Researcher: The target is a type II toxin-antitoxin system VapC family toxin from Hydrogenedentes bacterium: MRQVFADTSFYQALLNPADSWHSHAVHFSEQFSETIVTTEQVLTELGALMSRGHWRQVYVDLILELRADPLTRIVPAASEHFSRGFELFTKRPDKYWSITDCISFSIMHQMKIDTALTCDKHFEQAGFQNVLMD

The starting antibody Fv, numbered sequentially along its heavy (H:) and light (L:) chains, is: VH: EVQLVESGGGLVQPGGSLRLSCAASGFTISDYLMHWVRQAPGKGLEWVASIYAGNGAISYADSVKGRFTISADTSKNTAYLQMNSLRAEDTAVYYCARADFSFDSPPNAFDYWGQGTLVTVSS VL: DIQMTQSPSSLSASVGDRVTITCRASQSILPLLAWYQQKPGKAPKLLIYSNSYLQSGVPSRFSGSRSGTDFTLTISSLQPEDFATYYCQQYVSLPFTFGQGTKVEIK

Co-folded model of the target and the binder:
Amino acid sequence: MRQVFADTSFYQALLNPADSWHSHAVHFSEQFSETIVTTEQVLTELGALMSRGHWRQVYVDLILELRADPLTRIVPAASEHFSRGFELFTKRPDKYWSITDCISFSIMHQMKIDTALTCDKHFEQAGFQNVLMD
Amino acid sequence: EVQLVESGGGLVQPGGSLRLSCAASGFTISDYLMHWVRQAPGKGLEWVASIYAGNGAISYADSVKGRFTISADTSKNTAYLQMNSLRAEDTAVYYCARADFSFDSPPNAFDYWGQGTLVTVSS
Amino acid sequence: DIQMTQSPSSLSASVGDRVTITCRASQSILPLLAWYQQKPGKAPKLLIYSNSYLQSGVPSRFSGSRSGTDFTLTISSLQPEDFATYYCQQYVSLPFTFGQGTKVEIK
Repeated sequence: MRQVFADTSFYQALLNPADSWHSHAVHFSEQFSETIVTTEQVLTELGALMSRGHWRQVYVDLILELRADPLTRIVPAASEHFSRGFELFTKRPDKYWSITDCISFSIMHQMKIDTALTCDKHFEQAGFQNVLMD
Repeated sequence: EVQLVESGGGLVQPGGSLRLSCAASGFTISDYLMHWVRQAPGKGLEWVASIYAGNGAISYADSVKGRFTISADTSKNTAYLQMNSLRAEDTAVYYCARADFSFDSPPNAFDYWGQGTLVTVSS
Repeated sequence: DIQMTQSPSSLSASVGDRVTITCRASQSILPLLAWYQQKPGKAPKLLIYSNSYLQSGVPSRFSGSRSGTDFTLTISSLQPEDFATYYCQQYVSLPFTFGQGTKVEIK
């Protein structure tokens, strides 16, 4: 089965009906024919945005559903993922890729995933095919 | 202090056109997702269209796609619904409503509604 | 599209009764469900958002709960002013969709 990587911006688009990519994200989610891979670093970044008020409960419910979804694979945090992402971060001072981006790119290379569900153009700059904005 | 006032409803023949207005006060419409929701006589609520003027995002219900156009004029703090090719089934009270989806505040569903404007499509 | 199935379509109850109204979503909507009250000739009024959060000014006799995709509005002790039609609505994704409504009538 084909695997696609989802970054923070995919989940933000999914959760925000005012997002320009909301309907694309919803459409993709409804057609769960593919395994979606994400990381604990992505989910941590999302959680930092969703800490206030009732958004805290929305985040909790989302994580529980992702953990229960057989079509979602959450790569656990590990020191090796940070280290490889940090290495990429240091090698590319010419880019504005965040440390989270670099961790994501490293994991995608390791897992041989070449496509991303993202609103972030950095994934295309890193050589990945963007299937959300396609 | 938040207030939404709809206007522009009336009687129109099938195939005709009307333009509804939703004048907002007490908030800036470009900070909110603005909605039109309709209710046919004796029936339930049906979402019609939404616009987020902040980025230009627009969505329509399938029942109105190609016939209705939602827009906003942020300088007048007013949302609009241009209704063309009207049909008898478009007869309803049309409500304007708002919703806030920012992570900085609790998302309220449709926390404020106007009082509605009646559209009657009749031969 | 997410379908919202509301039941019952109507009910009769006496002042002081405990009233429950159920709304089922066709798929996950997280806790992003709202309840509205509508009286004849009036706009809907938001009662509850995010399943269980009371809108400002709404009496504490109104509450929301859920089990999976089944959501429940409860009025713990029905008052004469609660005589209205109630709608659930998912607001997790466009198109936003409403339940068919539940008319609460006084016996």

Modeller: All structures and binding outcomes here are computed predictions, not measurements.

Researcher: The first trial combines H:P107S, L:Y53T and L:S93F. The proline rests against target H54 and W55, the tyrosine against H54, and the serine against V26. What happens?

Modeller: The modelled interaction gets much weaker. No reliable binding arrangement emerges, and no single replacement can be blamed.

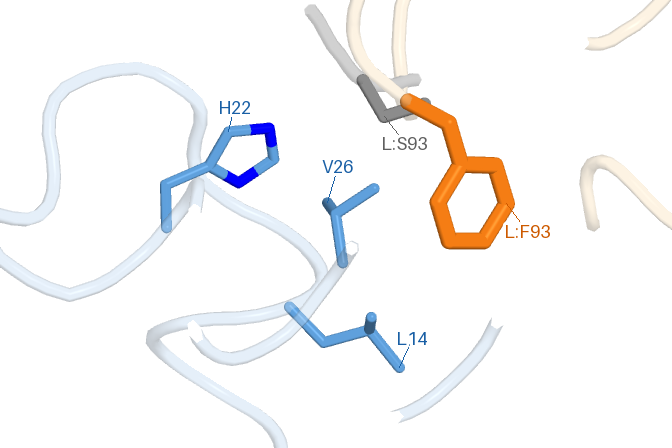
L:S93F near target L14, H22 and V26, with the old side chain gray, the new one orange and target residues blue. In every panel, a dashed line is a polar contact in that particular model; only those that persist from model to model count as bonds in the text.

Researcher: What about H:Y52D and L:L32I, where the original residues touch target A18 and V58, respectively?

Modeller: The modelled interface deteriorates sharply, leaving the antibody's placement uncertain. A charge beside alanine may be costly, or isoleucine's branching may fit poorly.

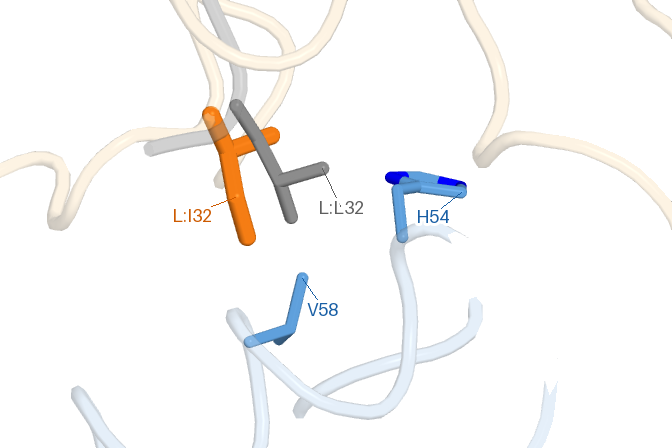
L:L32I overlaid on the template's pose, with target H54 and V58.

Researcher: Next come H:P107Y, L:Y53H and L:L94H. The first two positions meet target H54; the leucine touches P17 and H22, with a backbone hydrogen bond to H22.

Modeller: The modelled interaction becomes far weaker. Without a dependable structure, contacts cannot explain why.

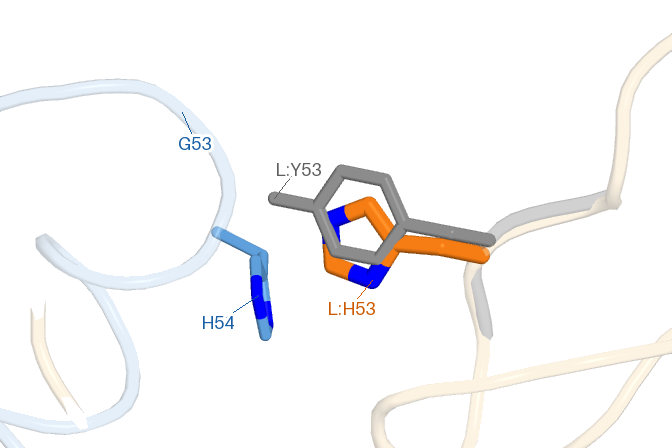
L:Y53H overlaid on the template's pose, with target G53 and H54.

Researcher: And H:P106Y with L:L30T? The proline grazes target H54, while the leucine lies against D61, L62 and E65.

Modeller: The modelled interface deteriorates greatly, with no convincing docking. Threonine may be too short to cover that helical surface, or tyrosine may disturb the heavy-chain loop.

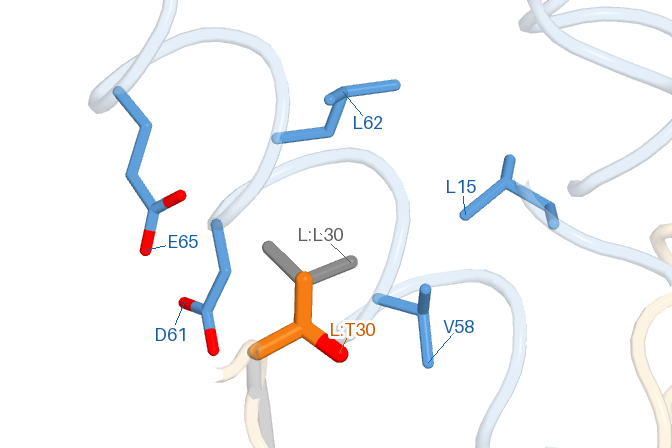
L:L30T overlaid on the template's pose, with target L15, V58, D61, L62 and E65.

Researcher: How do H:Y52F and L:S28N fare? The tyrosine contacts target A18, and the serine hydrogen-bonds to E65.

Modeller: The modelled interaction gets much weaker, and the new contacts are uncertain. Both replacements remove a hydroxyl, and either loss might matter.

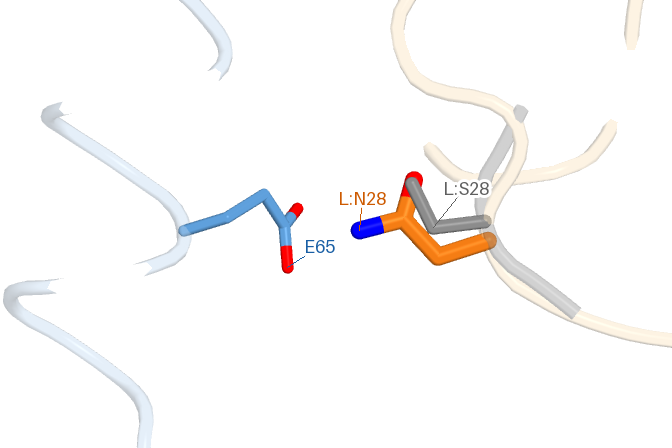
L:S28N beside target E65.

Researcher: Then H:F103M and L:Y91W. The phenylalanine, in CDR-H3, sits against target L49, M50 and W55; the tyrosine brushes P17.

Modeller: There is a large deterioration in the modelled interface, with no trustworthy placement. Methionine may lack the flat surface this hydrophobic patch favors, or tryptophan may crowd CDR-L3. The starting design remains the template.

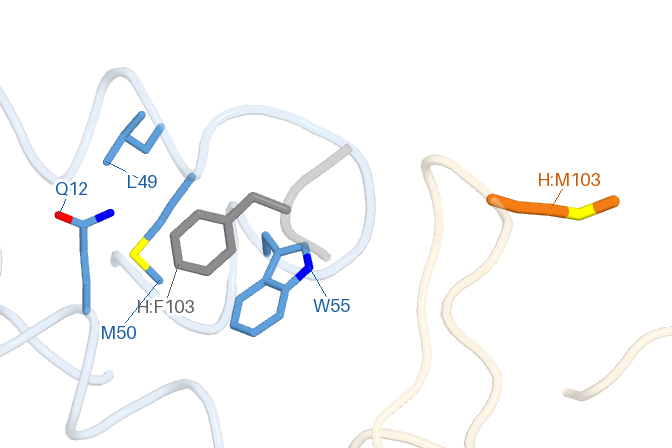
H:F103M overlaid on the template's pose, with target Q12, L49, M50 and W55.

Researcher: What about replacing that same phenylalanine through H:F103W, alongside L:V92I? The valine only skims target L14, P17 and H22.

Modeller: The modelled interaction gets stronger, and both replacements enter the template. H:W103 keeps target L49, M50 and W55 and adds Q12 and N16, while H:F101 gains a backbone hydrogen bond to N16 and contact with W55. L:I92 touches only lightly, and L:S93 eases away from target V26. The larger ring plausibly fills the patch better, though its effect is not isolated.

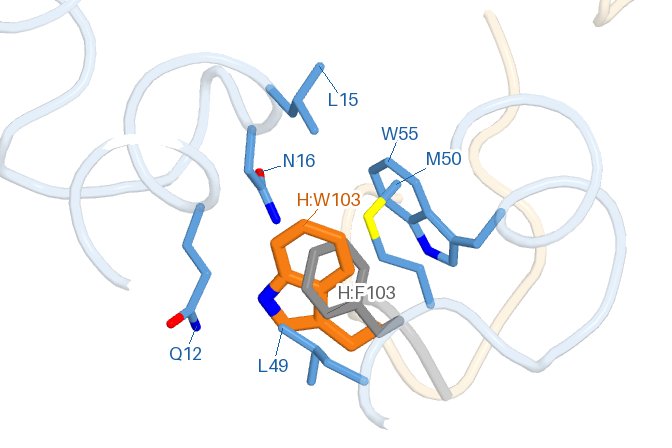
H:F103W among target Q12, L15, N16, L49, M50 and W55.

Researcher: Next are H:P107Y and L:F96Y. The proline contacts target H54 and W55, the phenylalanine P17.

Modeller: The modelled interface deteriorates markedly. L:Y96 retains target P17, but H:Y107 makes no lasting contact. H:S105 also loses its backbone hydrogen bond to W55, and H:P106 its contact with H54. The replaced proline may hold this loop in shape.

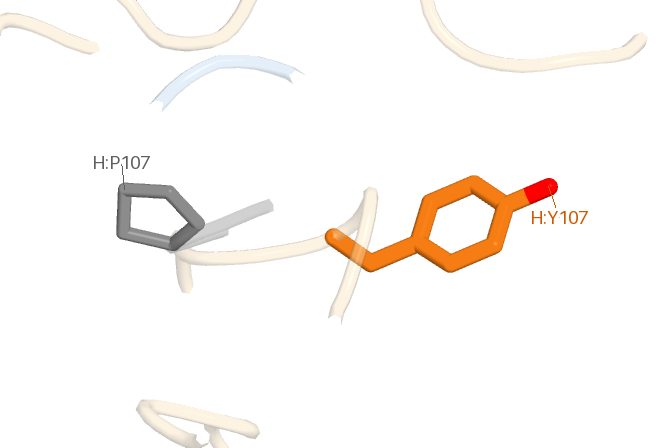
H:P107Y, with the earlier binder overlaid on the new pose.

Researcher: And H:Y52V with L:Y53L? These tyrosines touch target A18 and H54, respectively.

Modeller: The modelled interaction gets weaker. Both contacts persist, so they offer little explanation; the smaller side chains may simply cover less surface.

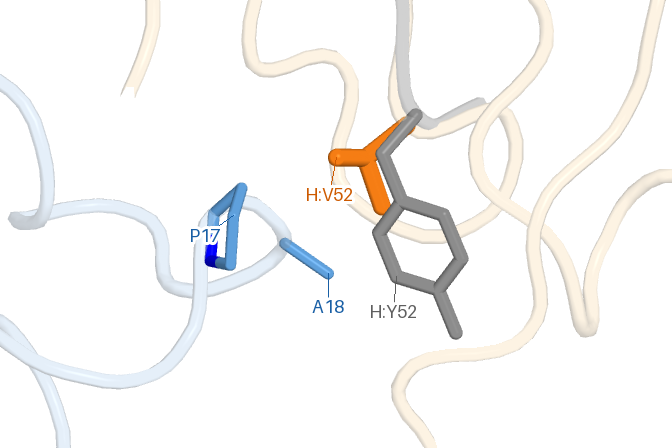
H:Y52V beside target P17 and A18.

Researcher: What follows from H:W103F and L:L30I? The tryptophan spans target Q12, N16, L49, M50 and W55; the leucine meets D61, L62 and E65.

Modeller: A much weaker modelled interaction, without a reliable arrangement. Reverting presumably sacrifices tryptophan's extra reach, but the starting design docks with phenylalanine, so isoleucine may contribute too.

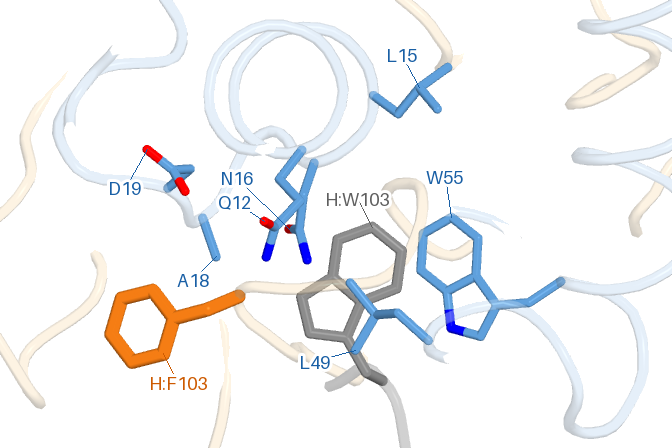
H:W103F overlaid on the template's pose, with target Q12, L15, N16, A18, D19, L49 and W55.

Researcher: Consider H:F101V and H:D104N. The phenylalanine touches target P17 and W55 and has a backbone hydrogen bond to N16; the aspartate has one to R52.

Modeller: The modelled interface deteriorates. H:V101 keeps its bond but trades target P17 and W55 for A18, while H:N104 touches R52 without bonding. Despite some new contacts elsewhere, the loop loses its H:S105 bond to W55 and proline contacts with H54, suggesting that it sits less snugly.

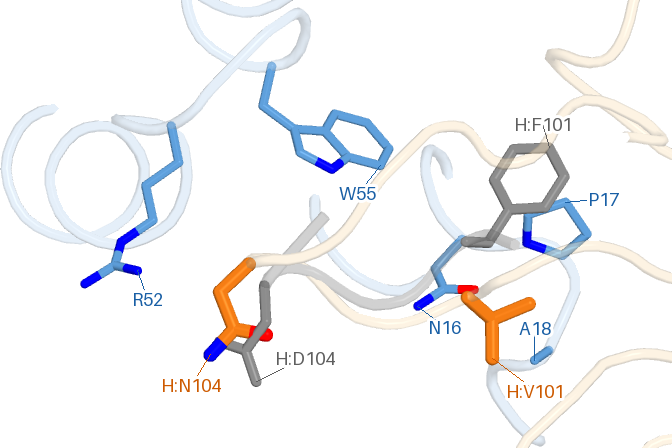
H:F101V and H:D104N with target N16, P17, A18, R52 and W55.

Researcher: How about H:A99S, H:P106D and L:I29V? Only the proline has a steady target contact, with H54.

Modeller: The modelled interface improves, and the template takes all three. H:D106 still touches target H54 and now hydrogen-bonds to its backbone, while H:S59 gains a bond to target S23. Aspartate can accept a hydrogen bond where proline's ring cannot, which may help, although the other replacements could adjust the loops.

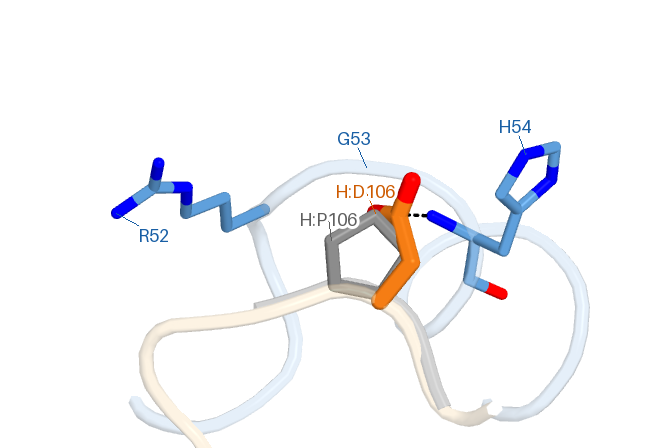
H:P106D beside target R52, G53 and H54.

Researcher: Next, L:P31T and L:S93Y. The proline lies against target V58 and D61; the serine grazes H22 and V26.

Modeller: The modelled interaction strengthens, so both carry forward. L:T31 meets target Q57 instead, L:Y93 covers L14 and V26, and L:I92 gains contact with L15 and a backbone hydrogen bond to H22. Broader hydrophobic coverage by CDR-L3 may outweigh the contacts lost with target S23, L62 and P17, but the replacements are not tested separately.

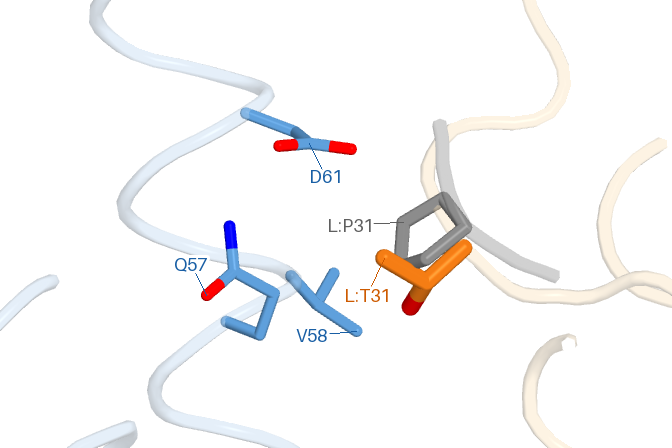
L:P31T near target Q57, V58 and D61.

Researcher: And H:F101L with H:S102D? The phenylalanine contacts target N16, P17 and W55; the serine has a backbone hydrogen bond to W55.

Modeller: The modelled interaction gets far weaker. Both positions keep their backbone bonds, but leucine no longer rests against target N16. L:T31 loses Q57 and L:S50 its bond to H54, though L:L30 gains V58. Losing the ring or adding a charge may shift the fit.

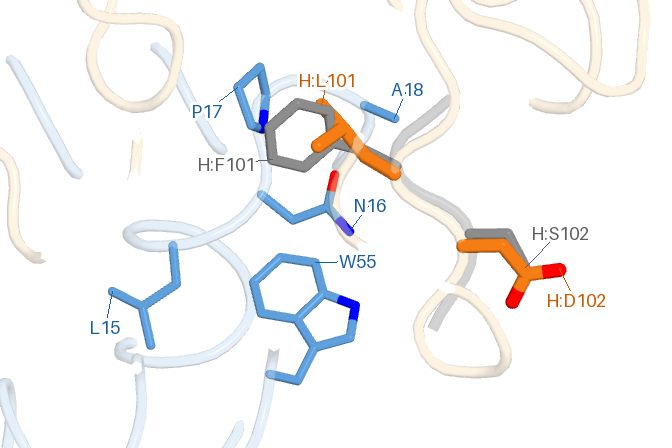
H:F101L and H:S102D with target L15, N16, P17, A18 and W55.

Researcher: Which design is best overall?

Modeller: The template carrying H:A99S, H:F103W, H:P106D, L:I29V, L:P31T, L:V92I and L:S93Y. Its modelled interaction is far stronger than the starting design's, and its interface is confidently predicted: VH: EVQLVESGGGLVQPGGSLRLSCAASGFTISDYLMHWVRQAPGKGLEWVASIYAGNGAISYADSVKGRFTISADTSKNTAYLQMNSLRAEDTAVYYCARSDFSWDSDPNAFDYWGQGTLVTVSS VL: DIQMTQSPSSLSASVGDRVTITCRASQSVLTLLAWYQQKPGKAPKLLIYSNSYLQSGVPSRFSGSRSGTDFTLTISSLQPEDFATYYCQQYIYLPFTFGQGTKVEIK

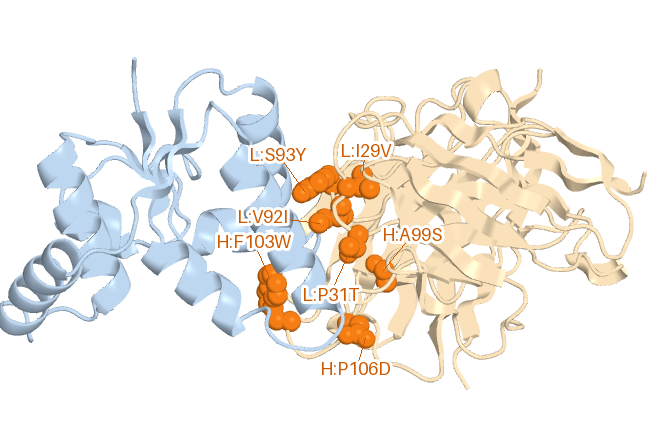
The final complex, with the target pale blue, the binder pale orange and side chains that differ from the start as orange spheres.

Researcher: What does this target want from a binder?

Modeller: The predictions favor an aromatic CDR-H3 around target N16, P17, L49, M50 and W55, with tryptophan at H:103 and phenylalanine at H:101. Beside target H54, they favor a hydrogen-bond acceptor at H:106 and proline at H:107. On the light chain, they favor L:Y93 over target L14 and V26, and L:L30 and L:L32 against the helix bearing V58 and D61. There, L:S28 hydrogen-bonds to E65 and L:R66 forms a salt bridge with D61.

They disfavor variants that shrink the aromatics at H:52, H:101, H:103 or L:53, replace H:P107, or put beta-branched residues at L:30 or L:32. Because every trial combines replacements, each single-position preference remains an inference.